# Editing an antibody Fv against thioredoxin

The antibody covers a patch of loops and helices on thioredoxin, where a tryptophan and a nearby proline lie among acidic and basic side chains.

Target sequence: MEQIKELTDEKLANITQNGRVVVEFSADWCPDCRFLEPFMPAIEQDFADAKFYNVDRDESIDIAKKLNIMGIPSFVVYQDGQEIGRLVNKDRKTKKEVEDFLRSLD

Starting Fv: VH: QVQLPESGPRLVKPSETLSLTCSVSGESITSGIKLWTWIRQHPGKGLEWIGNIDKYGDTKYSPSLKTRLTISIDTSKNQFYLRLNSATAADTAVYYCAREQAIKIRGRKRLLGMDVWGQGTTVTVSS VL: DIVMTQSPLSLPVTPGEPASISCRSSQSLLSLKGINMLDWYLQKPGQSPQLLIYLASRRFSGVPDRFSGSGSGTYFTLKISRVEAEDVGVYYCMQSVEYPFTFGQGTKVEIK

The predicted pose of the binder on its target:
């Protein structure tokens, strides 16, 4: 999964403009993010038609606020530059819950 | 010097709401990356983690208390709060607030543990 | 929830002698980055808990070097190389690998 150091409006538009793009918001210190981390390679493989990005919520706070990211880890999915769904909340997320969410967007 | 005095009623009637305030002094509650935490200790027992909140208002709650528990933050007053609804005698305890902070270790932010604690306040729920 | 089990629950000590406290977790506390999310606290009589050790082995600022933490995965040890009278109290381990964070039941260290 590609890491984005500082996400801006311009960078977000650029990475999401073509195809299906999954943007994960997280933080290194976050226990729920650490819980999900070992499952992300398998999720990426199961949804290989999408491009996955990881954004540090604390390093990209302006974009996280603009997108109303309340809680981590959270996911926003784009198709050809348009947001098509999101999994945004404060709860811990399992591999199954993330995959069910991603599958629901088909 | 960072201090975390707890305050609130020492006696709560059964079925009423237990409400506590933690006042943060010596730093801004929004400085850095911190988890503002509530811990309790029942008489003669060990420590129990209740929950935490960060400066963005994101909360984590102990599952055993989640249905009755609200933790909130007021950054303008430099305070965070505990509300526990429908109190019972089982909620009688010493309540602590604590700070857990992330520091950078080898290029990654890691949680330090709870490095600052309040003095504790005893709350009795009388039956 | 991760269950934290301490042993012994009561540890009478003689000043100047070594002491050792163990903490076992029901699940591994080791992150994918090789970091054990385990802390040690001391609660002296009549006081709030204080942090001794974080990340299994790192001493918190101002903690004497007679305290050391070790272990990995599911088994951790706090050692006091030479116990002093001021070291009496209840010692707790806590995991912070997943919510809810959970403490061990405590080890009471007292002078015999």
């Amino acid at each position: 999964m590609e890491q984005i150091k500082e996400l801006t409006d311009e960078k977000l538009a650029n990475i999401t403009q073509n195809g299906r793009v999954v943007v994960e918001f997280s933080a290194d210190w976050c226990p729920d993010c650490r819980f999900l981390e070992p499952f992300m390679p398998a999720i990426e493989q199961d949804f290989a038609d999408a491009k996955f990005y990881n954004v540090d919520r604390d390093e990209s706070i302006d974009i996280a606020k603009k997108l109303n990211i309340m809680g981590i880890p959270s996911f926003v999915v784009y198709q050809d530059g348009q947001e098509i769904g999101r999994l945004v909340n404060k709860d811990r997320k399992t591999k199954k819950e993330v995959e069910d969410f991603l599958r629901s967007l088909d | 010097q960072v201090q975390l005095p707890e305050s609130g009623p020492r006696l709560v009637k059964p079925s009423e709401t237990l409400s506590l305030t933690c006042s943060v002094s010596g730093e801004s509650i929004t400085s850095g990356i911190k988890l503002w935490t509530w811990i309790r200790q029942h008489p003669g027992k060990g420590l129990e983690w209740i929950g935490n909140i960060d400066k963005y208002g994101d909360t984590k709650y102990s599952p055993s208390l989640k249905t009755r528990l609200t933790i909130s933050i007021d950054t303008s007053k430099n305070q965070f709060y505990l509300r526990l609804n429908s109190a019972t005698a089982a909620d009688t305890a010493v309540y602590y607030c604590a700070r857990e902070q992330a520091i950078k270790i080898r290029g990654r932010k890691r949680l330090l543990g709870m490095d600052v604690w309040g003095q504790g306040t005893t709350v009795t729920v009388s039956s | 929830d991760i269950v934290m089990t301490q042993s012994p629950l009561s540890l009478p000590v003689t000043p100047g002698e070594p002491a050792s406290i163990s903490c076992r977790s029901s699940q591994s506390l080791l992150s994918l980055k090789g970091i054990n999310m385990l802390d040690w606290y001391l609660q002296k009589p009549g006081q709030s808990p204080q942090l001794l050790i974080y990340l299994a082995s790192r001493r918190f600022s101002g903690v004497p070097d007679r305290f050391s933490g070790s272990g990995s995965g599911t088994y951790f040890t706090l050692k006091i190389s030479r116990v002093e009278a001021e070291d009496v109290g209840v010692y707790y381990c806590m995991q912070s690998v997943e919510y809810p964070f959970t403490f061990g039941q405590g080890t009471k260290v007292e002078i015999k």

Antibody residues are marked HC (heavy chain) or LC (light chain) and numbered sequentially along each chain; unmarked residues belong to the target. All structures and binding effects are computed, not measured, and may be mistaken.

## HC R108H

HC R108H, in CDR-H3, is predicted to be harmless. Arginine forms a salt bridge with target Asp28, which histidine only grazes, so that bridge appears dispensable. The starting design remains the current lead.

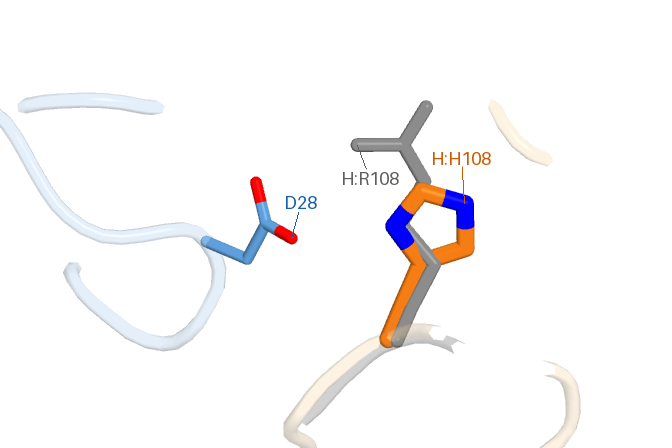
HC R108H beside target Asp28, with the old side chain in gray, the new in orange and the target in blue. The close-ups each come from a single predicted structure, whose polar contacts are dashed; only those that persist from model to model count as bonds in the text.

## HC I33L and HC R108H

Pairing HC I33L with HC R108H sharply decreases predicted affinity. HC Ile33 in CDR-H1 rests against target Trp29 and Asp58, but the candidate cannot be placed reliably, leaving its contacts unknown. Since HC R108H alone is neutral, leucine's different branching is the likelier cause.

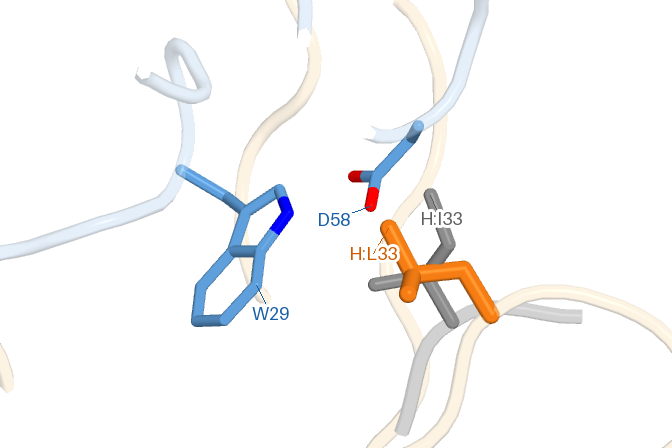
HC I33L with target Trp29 and Asp58.

## HC G57S

With HC G57S in CDR-H2, predicted affinity is about unchanged. Glycine's backbone hydrogen bond to target Lys90 disappears, and serine finds no lasting contact. HC Asp58 also loses its bond to the Gly71 backbone, perhaps offset by less repulsion between HC Arg110 and target Arg34. The edit is not kept.

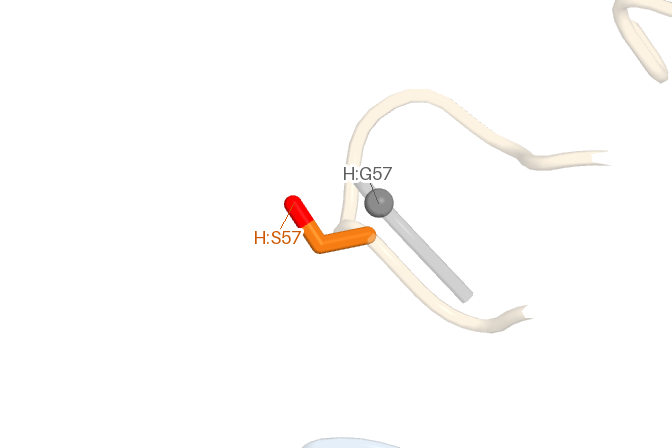
HC G57S, with no target residue near enough to draw.

## HC D54Y

HC D54Y, in CDR-H2, is predicted to be helpful. Aspartate's salt bridge with target Arg57 gives way to a tyrosine that lies against Trp29 and Asp58 and hydrogen-bonds to the latter. An aromatic ring with a donor group plausibly suits this tryptophan and acid better than another negative charge does. HC Tyr56 gives up its own hydrogen bond to target Asp58, while HC Arg108 gains a salt bridge with Glu37. This candidate becomes the current lead.

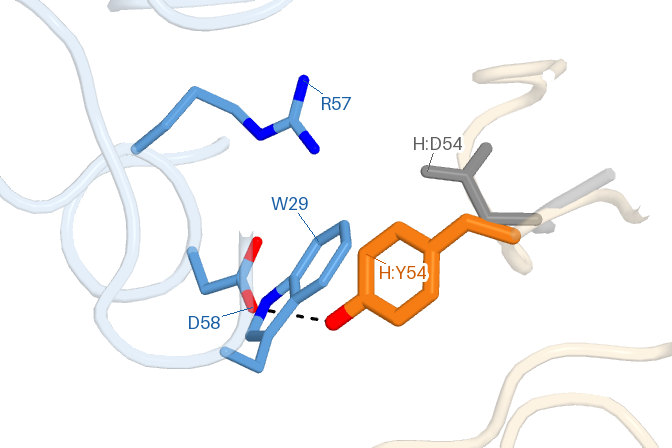
HC D54Y among target Trp29, Arg57 and Asp58.

## HC Y54D and LC S96N

The candidate carrying HC Y54D and LC S96N scores below the current lead. The reversion restores the Arg57 bridge but surrenders tyrosine's contacts with target Trp29 and Asp58. In CDR-L3, LC Ser96 only brushes Arg34, and asparagine only brushes Pro31 and Arg34. Losing tyrosine probably explains the decline, although the LC edit is not tested alone.

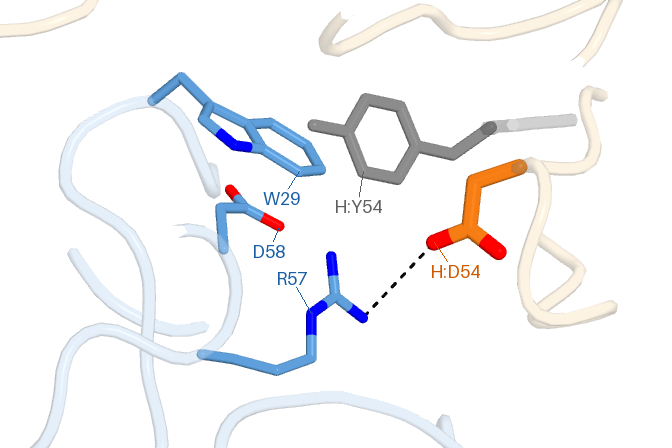
HC Y54D with target Trp29, Arg57 and Asp58.

## HC K109Y

For HC K109Y in CDR-H3, the predicted effect is positive. In the current lead, lysine hardly reaches target Asp28 and Trp29. Tyrosine settles against both, and its backbone hydrogen-bonds to Arg34. The broad ring likely covers this surface better than a flexible chain, even though HC Arg108 now sits near the similarly charged Arg34. The edit is carried forward.

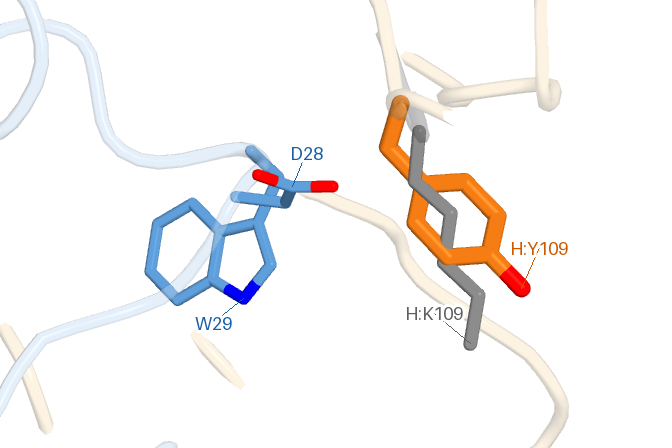
HC K109Y next to target Asp28 and Trp29.

## HC T59D and LC F101L

Together, HC T59D and LC F101L are expected to give a much weaker binder. In CDR-H2, aspartate turns threonine's glancing contact with target Lys90 into a salt bridge. In CDR-L3, leucine loses the contact that phenylalanine makes with Pro31. Aromatic rings often stack well on proline, so that loss may outweigh the new bridge, but neither edit is isolated.

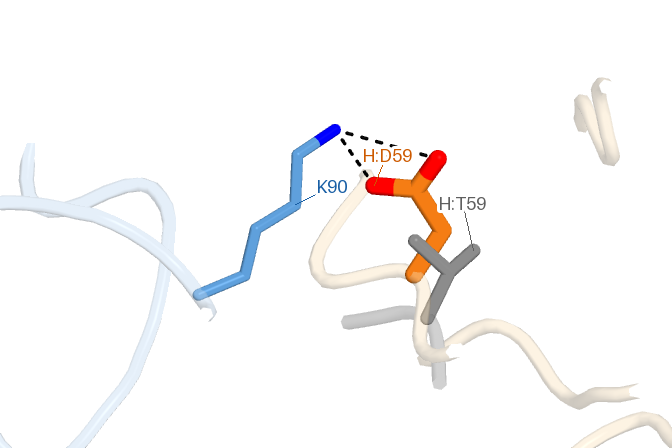
HC T59D beside target Lys90.

## HC Y56V

HC Y56V, in CDR-H2, is predicted to be harmful. Tyrosine covers target Asp58 and Ile61, whereas valine meets Ile61 and Lys65. HC Tyr109 also loses its packing against Asp28. The small, branched side chain seems a poor substitute for the ring.

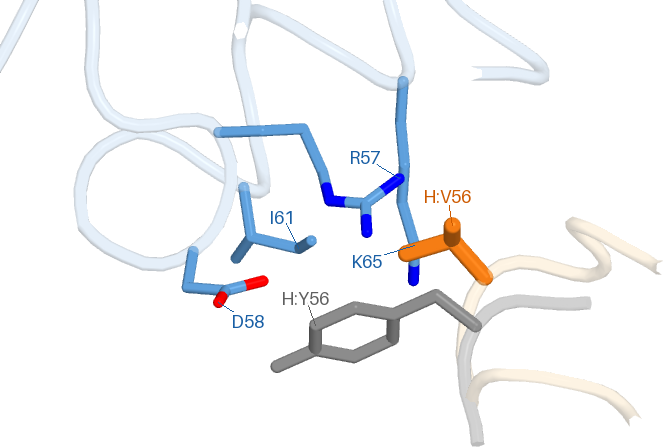
HC Y56V with target Arg57, Asp58, Ile61 and Lys65.

## HC Y56F

With HC Y56F, predicted affinity decreases. Phenylalanine lies against target Asp58 and Ile61 just as tyrosine does, so the contacts do not explain the drop. Both replacements tried here lack the hydroxyl, which may matter beside this polar surface.

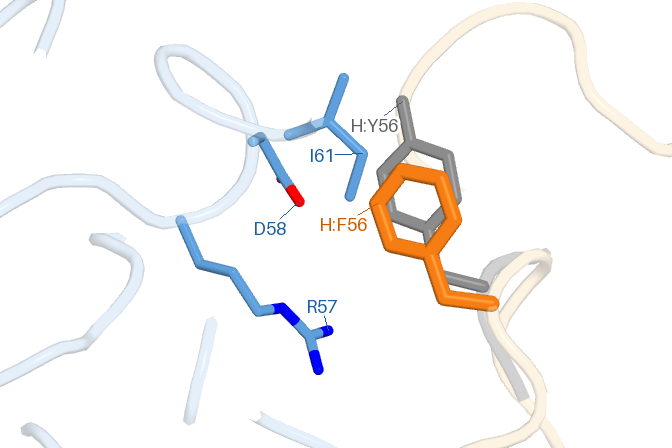
HC Y56F near target Arg57, Asp58 and Ile61.

## HC L35F

HC L35F, in CDR-H1, scores below the current lead. Both side chains press against target Trp29, and no changed contact accounts for the result. The space may simply fit leucine better than a larger, rigid ring.

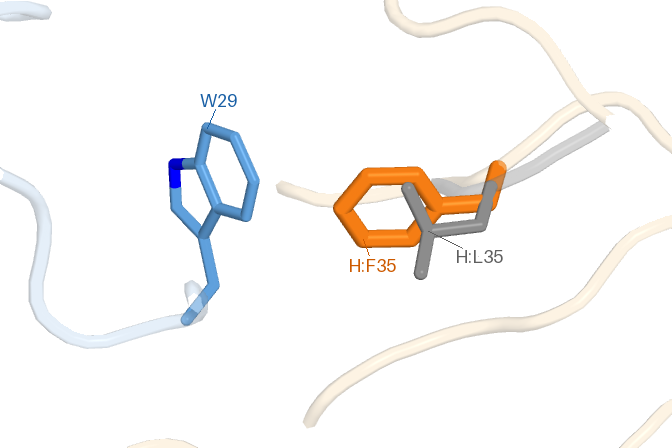
HC L35F beside target Trp29.

## LC Y99W

The predicted effect of LC Y99W, in CDR-L3, is negative. Either ring rests on target Pro31, so the contacts leave the cause open. Tryptophan adds bulk without finding another partner.

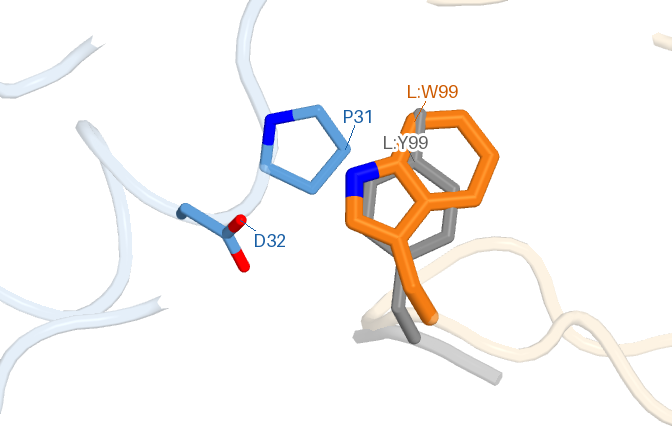
LC Y99W with target Pro31 and Asp32.

## HC Y54D and HC G107V

Combining HC Y54D with HC G107V is predicted to be very harmful. The reversion again trades contacts with target Trp29 and Asp58 for the Arg57 bridge. At HC position 107, glycine and valine both merely skim Asp28, but HC Arg108 loses its Glu37 bridge and HC Tyr109 its packing on Asp28. Valine may distort a CDR-H3 shape that needs glycine's flexibility, though its share of the loss is uncertain.

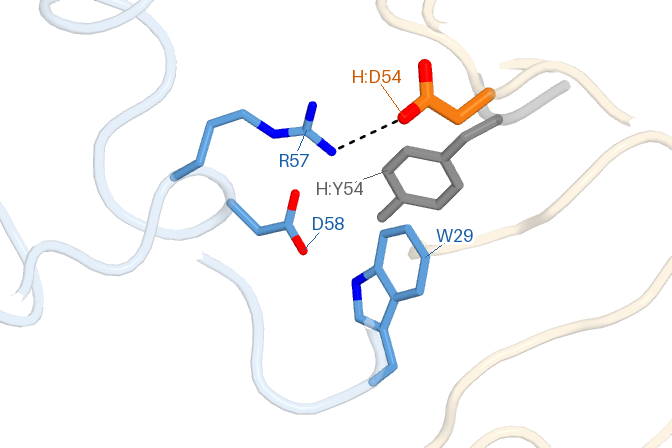
HC Y54D among target Trp29, Arg57 and Asp58.

## HC D58S

HC D58S, in CDR-H2, scores far below the current lead. Aspartate's salt bridge with target Arg57 vanishes, and serine makes only faint contact with Met70, Gly71 and Lys90. With tyrosine at HC position 54, HC Asp58 is the only acid paired with Arg57, which may explain the size of the loss.

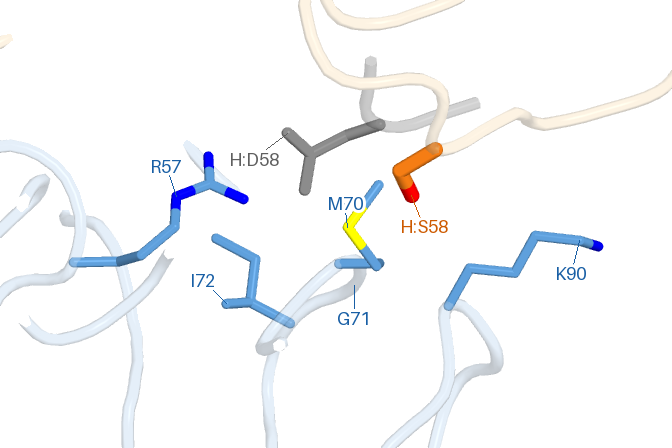
HC D58S with target Arg57, Met70, Gly71, Ile72 and Lys90.

## HC L111V

For HC L111V in CDR-H3, the predicted effect is neutral. Leucine leans on target Pro31, while the shorter valine just grazes Trp29. The contact may be expendable because LC Tyr99 and LC Phe101 also cover Pro31. The current lead keeps leucine.

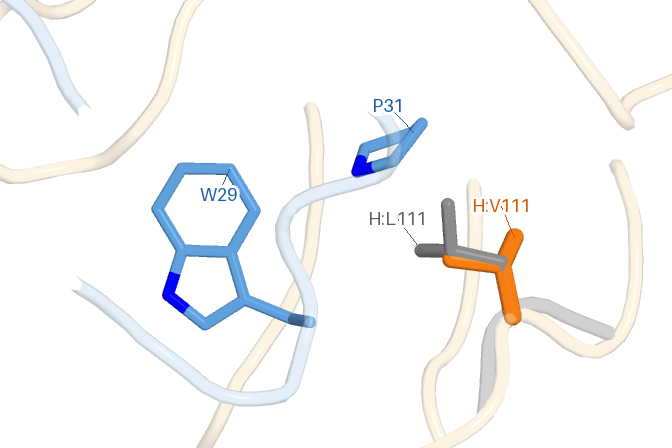
HC L111V near target Trp29 and Pro31.

## HC K60S and LC V97F

The candidate with HC K60S and LC V97F is expected to be a stronger binder. In CDR-H2, lysine's salt bridge with target Asp32 and hydrogen bond to the Lys90 backbone both go, and serine has no stable partner. In CDR-L3, valine scarcely meets Pro31, whereas phenylalanine's backbone hydrogen-bonds to Arg34. HC Tyr56 gains packing on Arg57, and HC Asp58 on Trp29. The loops may be seating better, though this comparison cannot divide the credit. Both edits enter the current lead.

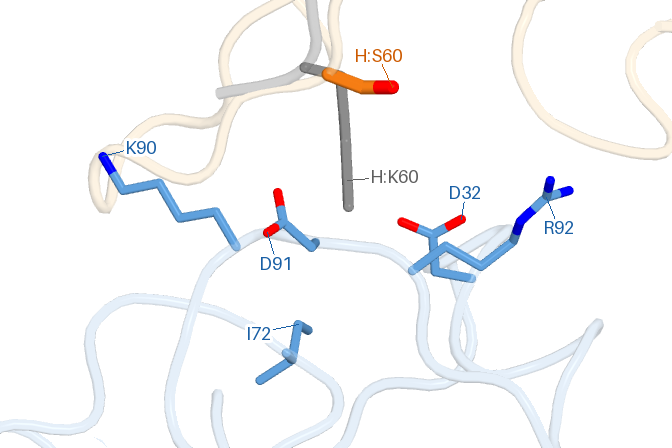
HC K60S with target Asp32, Ile72, Lys90, Asp91 and Arg92.

## HC S60K

Restoring lysine through HC S60K greatly decreases predicted affinity. Where serine has no steady contact, lysine regains its bonds to target Asp32 and Lys90, yet HC Asp58 comes away from Trp29. Serine is therefore favored, at least alongside LC Phe97. Perhaps the long, charged side chain costs more in crowding or lost hydration than its bonds repay. The reversion is dropped.

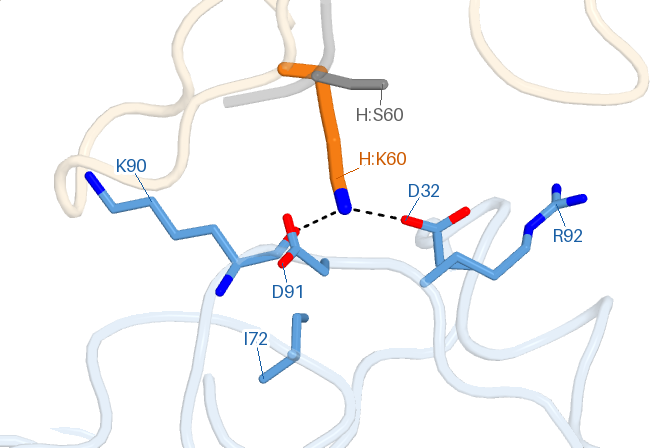
HC S60K with target Asp32, Ile72, Lys90, Asp91 and Arg92.

## The final design

The best design carries HC D54Y, HC K60S, HC K109Y and LC V97F. It is predicted to bind far better than the start, and its interface is modelled with confidence.

Final Fv: VH: QVQLPESGPRLVKPSETLSLTCSVSGESITSGIKLWTWIRQHPGKGLEWIGNIYKYGDTSYSPSLKTRLTISIDTSKNQFYLRLNSATAADTAVYYCAREQAIKIRGRYRLLGMDVWGQGTTVTVSS VL: DIVMTQSPLSLPVTPGEPASISCRSSQSLLSLKGINMLDWYLQKPGQSPQLLIYLASRRFSGVPDRFSGSGSGTYFTLKISRVEAEDVGVYYCMQSFEYPFTFGQGTKVEIK

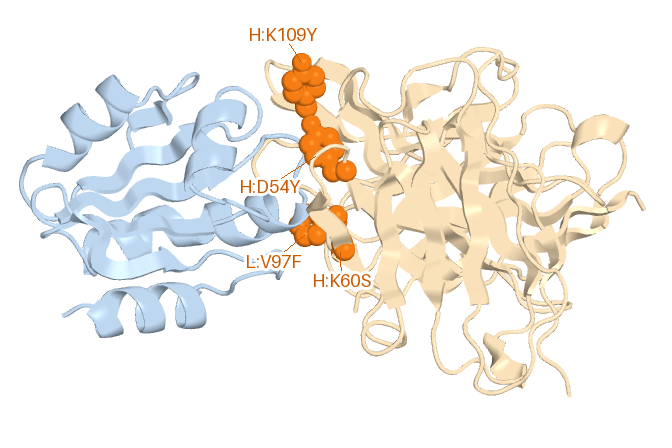
The final complex, with the target in pale blue, the antibody in pale orange and the side chains that differ from the start as orange spheres.

## What thioredoxin wants from a binder

The predictions favor surrounding target Trp29 with tyrosines at HC 54 and 109, which also meet target Asp58 and Asp28, respectively, while keeping the aliphatic HC Ile33 and HC Leu35. They favor an acid at HC 58 facing Arg57, tyrosine at HC 56 over Ile61, and the rings of LC Tyr99 and probably LC Phe101 on Pro31. A small serine is preferred at HC 60 in the company of LC Phe97, whose backbone bonds to Arg34. Salt bridges to target Glu37, Asp91 and Arg92 complete the modelled interface.

The predictions discourage removing the HC 58 acid or the HC 56 hydroxyl, adding bulk at HC 35 or LC 99, and probably placing leucine at HC 33. They also caution against choosing a residue just for its salt bridge: both HC Asp54 and HC Lys60 form one, yet uncharged replacements are preferred in the designs compared.